User: The target is the transcriptional regulatory protein DegU from Pontiella, possibly a single domain of it: MKPMNIWIVEDDAGYRRNLRASLELEDQVDVGRVFPACSEFFEALASEASPDVVLMDLGLPGMSGVEAIRKLSRIAPKVAVMVLTVFKEKEKVAAALKAGASGYLLKESDGPEIVQGLREVFADDLSPAVA

The starting design is a 70-residue minibinder: SREAEARRLVSLLEDLRALFEERRVPERAFLDVSVDLLRSLREVNPPIFEEFRRRYPGSPSMREVFRRLQ

Modelled complex:
């Protein structure tokens, strides 16, 4: 099974660094790029090979995470979005799901919990020809 | 206003239910988010909550949401 290629969009440098470090310990995922803002993410998306999944914080400055998800659904619909949220932001999660997000993950989750959350959403996406 | 807030919550609940029926969101996300939105709706406007509760009597998914609402 090939690792899932993940990009991360998160403006908090400490959390971004800790999240990357936690996920680098997990052999089921491969962290490709990390970005502090949506503008840098979209620039890279336009010029590089796309990730399988982007982990996107809903609390980004500038363009809202919901607007970013809606834009992504138009320009790169094969890239899945998992939103990063803090506890009890379920109205924002509902809006993100409506905009095209595939699910959500809690920011307090550790690496194994994030991988489990990804498996719950994407595990049934395996092709028999690939397996 | 409380009524405007309640109507936003109902709109979100309706949209989420439609997405789930179209298989565009996973069941766990649908259940978890719907339960939280319904708790908020019940606190904000109990009469609108009761109206919404009666809206989908034959829906297994909505039955499960209300069972978890406790």
């Amino acid at each position: 099974m090939k690792p899932m290629n993940i990009w991360i969009v998160e403006d908090d440098a400490g959390y971004r660094r800790n999240l990357r470090a936690s996920l680098e310990l997990e052999d089921q995922v491969d962290v490709g790029r990390v970005f502090p803002a949506c503008s840098e993410f979209f620039e890279a998306l336009a010029s590089e090979a796309s990730p399988d999944v982007v982990l996107m914080d809903l609390g980004l400055p500038g363009m809202s995470g919901v607007e970013a998800i809606r834009k992504l659904s138009r320009i790169a619909p094969k890239v899945a979005v998992m939103v990063l949220t803090v506890f009890k932001e379920k109205e924002k999660v509902a809006a993100a799901l409506k905009a095209g997000a595939s699910g959500y993950l809690l920011k307090e989750s550790d690496g194994p919990e994030i991988v489990q959350g990804l498996r719950e959403v994407f595990a049934d996406d395996l092709s028999p020809a690939v397996a | 206003s409380r009524e405007a807030e309640a109507r936003r919550l109902v709109s979100l609940l309706e949209d989420l239910r439609a997405l789930f029926e179209e298989r565009r969101v996973p069941e766990r996300a649908f259940l978890d988010v719907s339960v939280d939105l319904l708790r908020s709706l019940r606190e904000v406007n109990p009469p609108i909550f009761e109206e919404f509760r009666r809206r989908y009597p034959g829906s297994p998914s909505m039955r499960e949401v209300f069972r978890r609402l406790q």

Where do they meet?

Model: All structures and binding outcomes here are computed, and none is measured. The binder's first two helices lie against a target helix carrying nonpolar V93, A94 and L97 among charged K90, E91 and K98. Binder helix 2 also reaches the target's Y104, on a strand, and E120, on another helix.

User: With that as the baseline, what does L12Y+M62L do?

Model: Predicted binding is greatly reduced. Binder L12, in helix 1, rests against target E91, while M62, in helix 4, has no lasting contact. The variant cannot be placed reliably, so the cause is unclear.

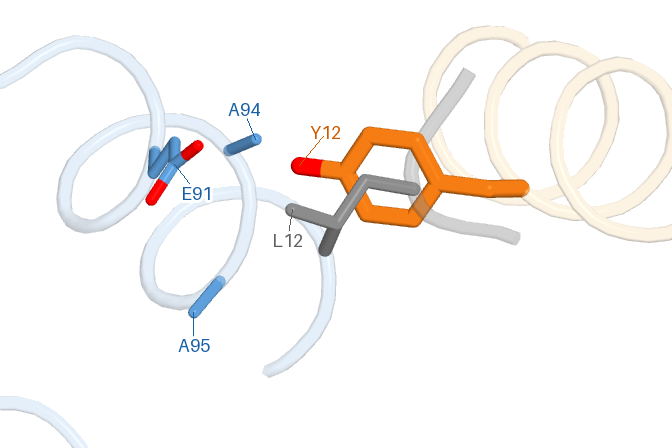
L12Y is overlaid on the earlier pose near target E91, A94 and A95, with the old side chain gray, the new one orange and target residues blue. The close-ups each come from a single predicted structure, whose polar contacts are dashed; the description keeps to bonds found in a majority of the models.

User: And L9M+L19Y?

Model: It scores far below the baseline. In binder helix 1, L9 touches target E91 and L19 touches K98. The replacements may fit less well, but their contacts are uncertain.

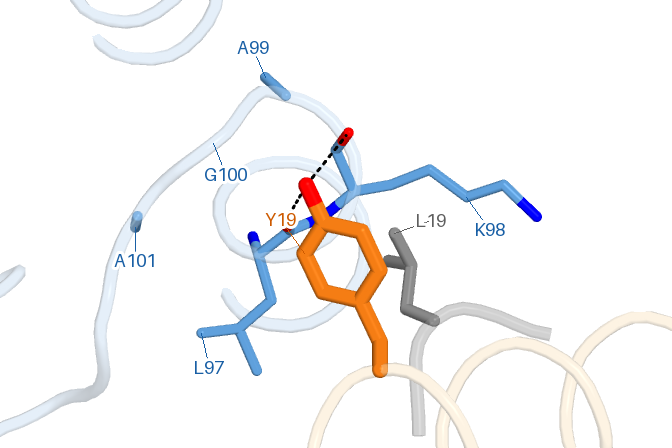
L19Y is shown with target residues L97 through A101.

User: What about D15E+L37H?

Model: The predicted effect is strongly negative, with no dependable pose. Binder D15 forms a salt bridge with target K98, and L37, in helix 2, lies against E91. Either lengthening the acid or replacing leucine with a polar ring could disturb that fit.

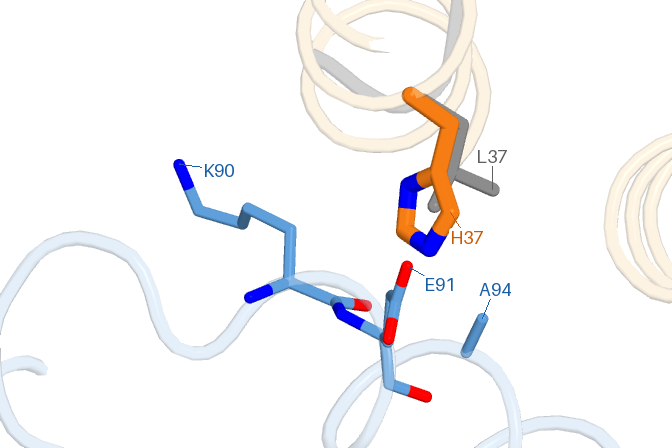
L37H is overlaid on the earlier pose beside target K90, E91 and A94.

User: How does L19F+R28S fare?

Model: It is much less likely to bind, by the model, and its placement is unresolved. Serine cannot keep binder R28's salt bridge to target E120, and phenylalanine adds bulk where L19 meets target K98. Either could matter.

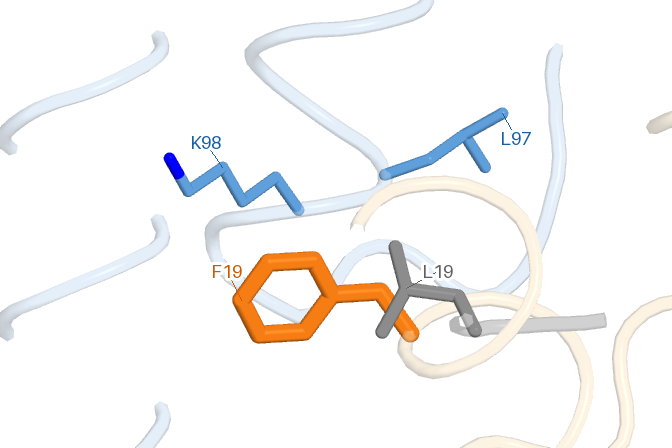
L19F is overlaid on the earlier pose beside target L97 and K98.

User: What happens with D15E+D36N?

Model: Predicted binding is reduced. Binder D15 and D36 pair with target K98 and K90, respectively. Asparagine removes the charge facing K90, a plausible cost, though there is no trustworthy pose to check.

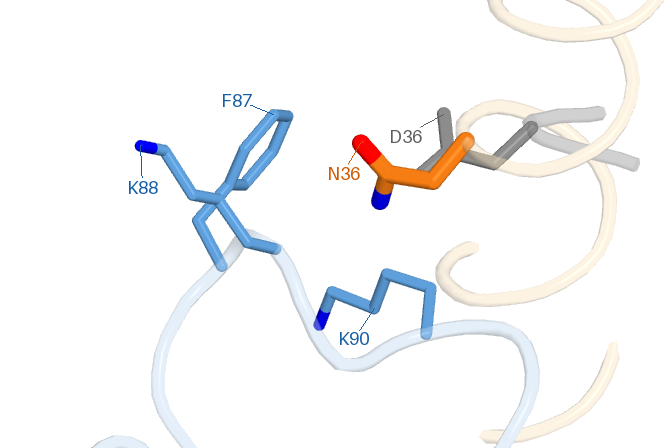
D36N is shown with target F87, K88 and K90.

User: And L9V+R28P?

Model: This step scores below the baseline and leaves the pose uncertain. Valine shortens the side chain against target E91, while proline removes the charge paired with E120 and may distort binder helix 2.

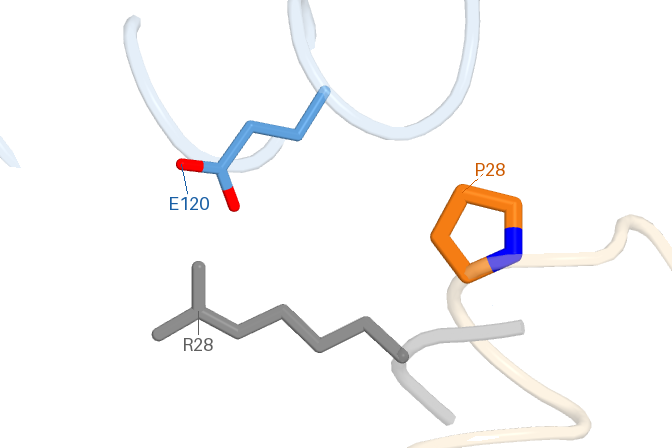
R28P is shown with target E120.

User: What does A29I do?

Model: Predicted binding is improved, making this the baseline. In binder helix 2, alanine touches target Y104, while isoleucine also reaches L97, probably filling more nonpolar space. Elsewhere, binder L12 gains target A94, L19 shifts from K98 to L97, and S40 hydrogen-bonds to K90. Binder D32 loses its hydrogen bond to Y104, and V33 its contact with K90.

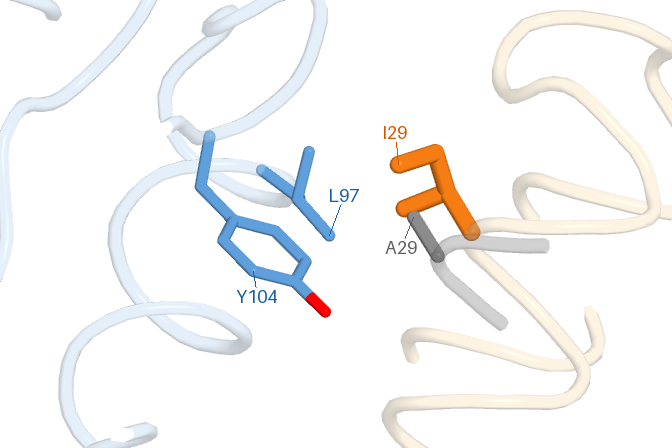
A29I is shown with target L97 and Y104.

User: How about D15Q?

Model: It is computed to be highly unfavorable, with no reliable pose. Neutral glutamine cannot keep the salt bridge to target K98, which suggests that this charge pair matters.

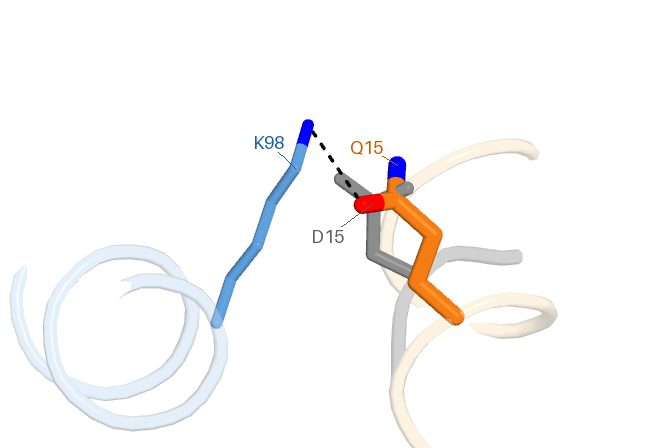
D15Q is shown with target K98.

User: And L12Y+P26T?

Model: The pair scores above the baseline, and both changes carry forward. Binder Y12 keeps leucine's contacts with target E91 and A94 and adds A95. In the binder's loop, P26 rests on target V121, whereas T26 only grazes E120 and V121. Binder L16 gains A94, and S40 loses its bond to K90.

The larger ring may cover the target helix better, but neither change is isolated. L12Y also appears in the unfavorable pair with M62L, so context seems to matter.

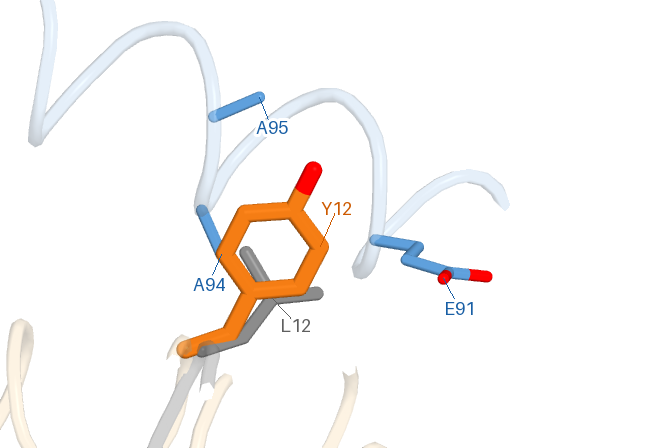
L12Y is shown with target E91, A94 and A95.

User: What about L9Q+Y12F?

Model: Predicted binding is sharply reduced. Binder Q9 trades packing against target E91 for a hydrogen bond, F12 keeps tyrosine's partners, and I29 gains target G103. The contacts hardly explain the drop, though losing leucine's packing or tyrosine's hydroxyl might contribute.

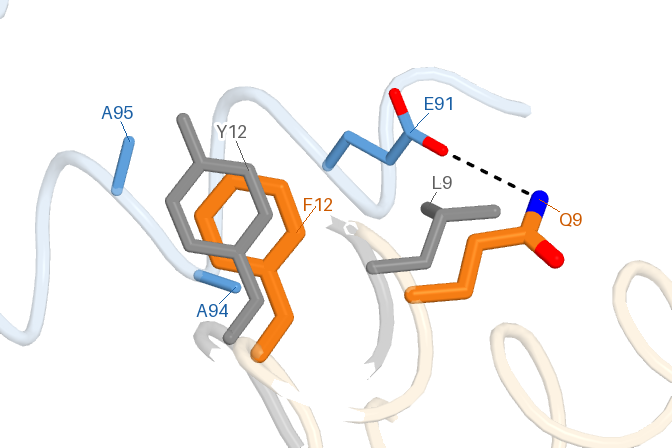
L9Q+Y12F is shown with target E91, A94 and A95.

User: How does E5R+D32E do?

Model: Its predicted effect is negative. Binder E5 has no stable contact in this baseline, while R5 forms a salt bridge with target E91. Binder E32 hydrogen-bonds to target Y104, which D32 only brushes. Binder R28 gains packing against E120, and L16 loses A94. These mostly added contacts do not account for the result.

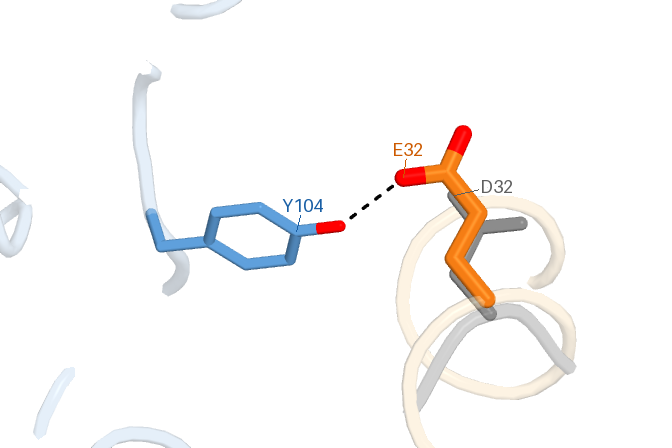
D32E is shown with target Y104.

User: And E5R alone?

Model: It scores far below the baseline, despite the same new bridge to target E91. Binder R8 already pairs with E91, so another arginine may crowd positive charge there. The milder loss in the previous step suggests that D32E partly compensates.

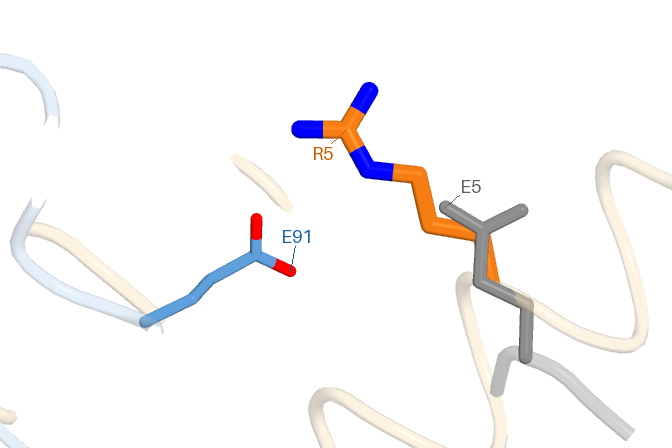
E5R is shown with target E91.

User: What does L16Y+R24L do?

Model: The model makes it much less likely to bind and finds no convincing pose. Binder L16 sits against target A94, where tyrosine may be too large. R24, in the binder's loop, has no persistent contact, but its replacement could also contribute.

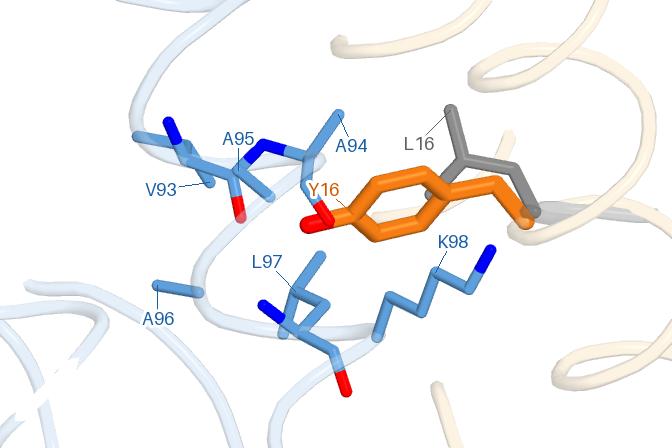
L16Y is overlaid on the earlier pose beside target V93 through K98.

User: What about E27K+M62L?

Model: Predicted binding is essentially unchanged, so the baseline stays. Neither binder position holds a contact with the target before or after, which is consistent with the small effect.

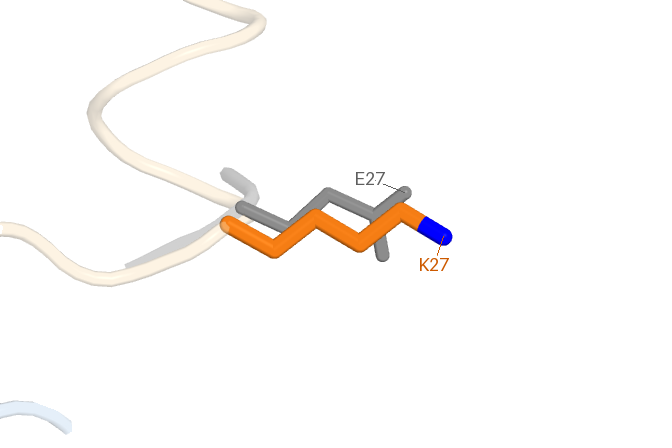
E27K is shown with no target residue near enough to draw.

User: And R8V?

Model: It is computed to be unfavorable. R8, in binder helix 1, forms a salt bridge with target E91, whereas valine makes no lasting contact. The lost charge pair is the likely cost.

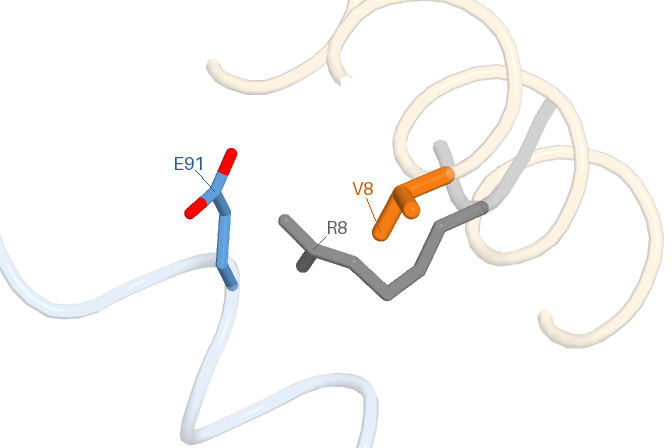
R8V is shown with target E91.

User: How does L16K+R28Y fare?

Model: The predicted effect is strongly negative, and the placement is uncertain. Lysine brings charge to a nonpolar contact with target A94, while tyrosine gives up the bridge to E120. Their effects cannot be separated.

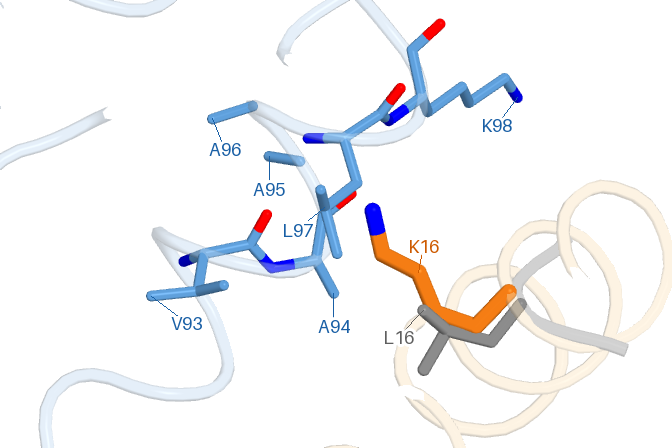
L16K is overlaid on the earlier pose beside target V93 through K98.

User: What happens with E27K+I29A?

Model: Predicted binding is improved, and both changes are kept. Binder K27, like E27, stays clear of steady contact. The restored A29 touches target L97 and Y104, where I29 in this baseline touches only Y104. Binder L16 gains L97, while T26 settles against E120 and forms a backbone-to-backbone hydrogen bond with target S102.

Since isoleucine is favored earlier, the preferred size at position 29 may depend on its surroundings, with alanine perhaps letting the T26 loop sit closer. E27K could contribute too.

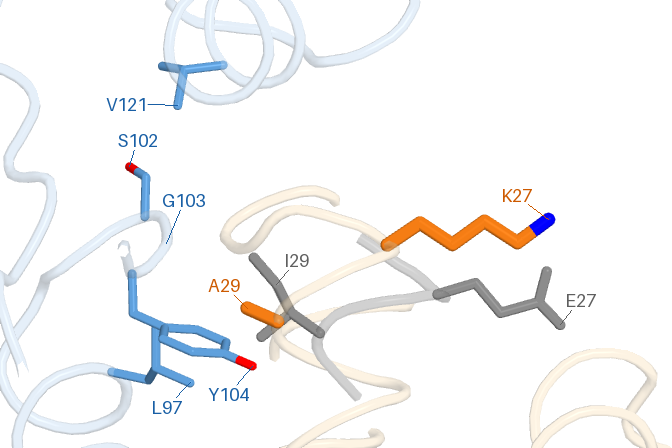
E27K+I29A is shown with target L97, S102, G103, Y104 and V121.

User: Which design is best overall?

Model: The one carrying L12Y+P26T+E27K, which scores far above the start and has a confidently predicted interface: SREAEARRLVSYLEDLRALFEERRVTKRAFLDVSVDLLRSLREVNPPIFEEFRRRYPGSPSMREVFRRLQ

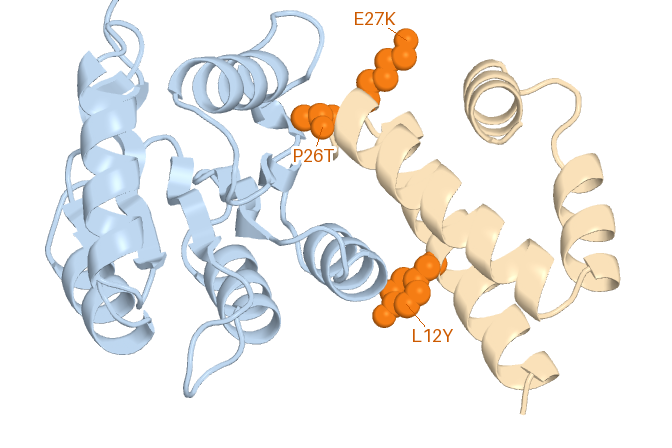
The whole final complex shows the target in pale blue and the binder in pale orange, with side chains that differ from the start as orange spheres.

User: What does this target want from a binder?

Model: The predictions favor a nonpolar center, with binder L16, L19, V25, A29 and V33 covering target V93, A94, L97 and Y104. Beside it, they favor Y12 over target A94 and A95 in combination with T26, whose backbone pairs with S102. Binder L9, D36 and L37 lie against the K90 and E91 end, and D32 hydrogen-bonds to Y104.

Around that center, they favor complementary charges: binder R8 with target E91, D15 with K98, and R28 with E120. They disfavor removing the charge at 8 or 15, or adding arginine at 5. Replacing L9 or R28, putting aromatics at 16 or 19, and putting lysine at 16 also look risky, though that evidence comes only from paired changes.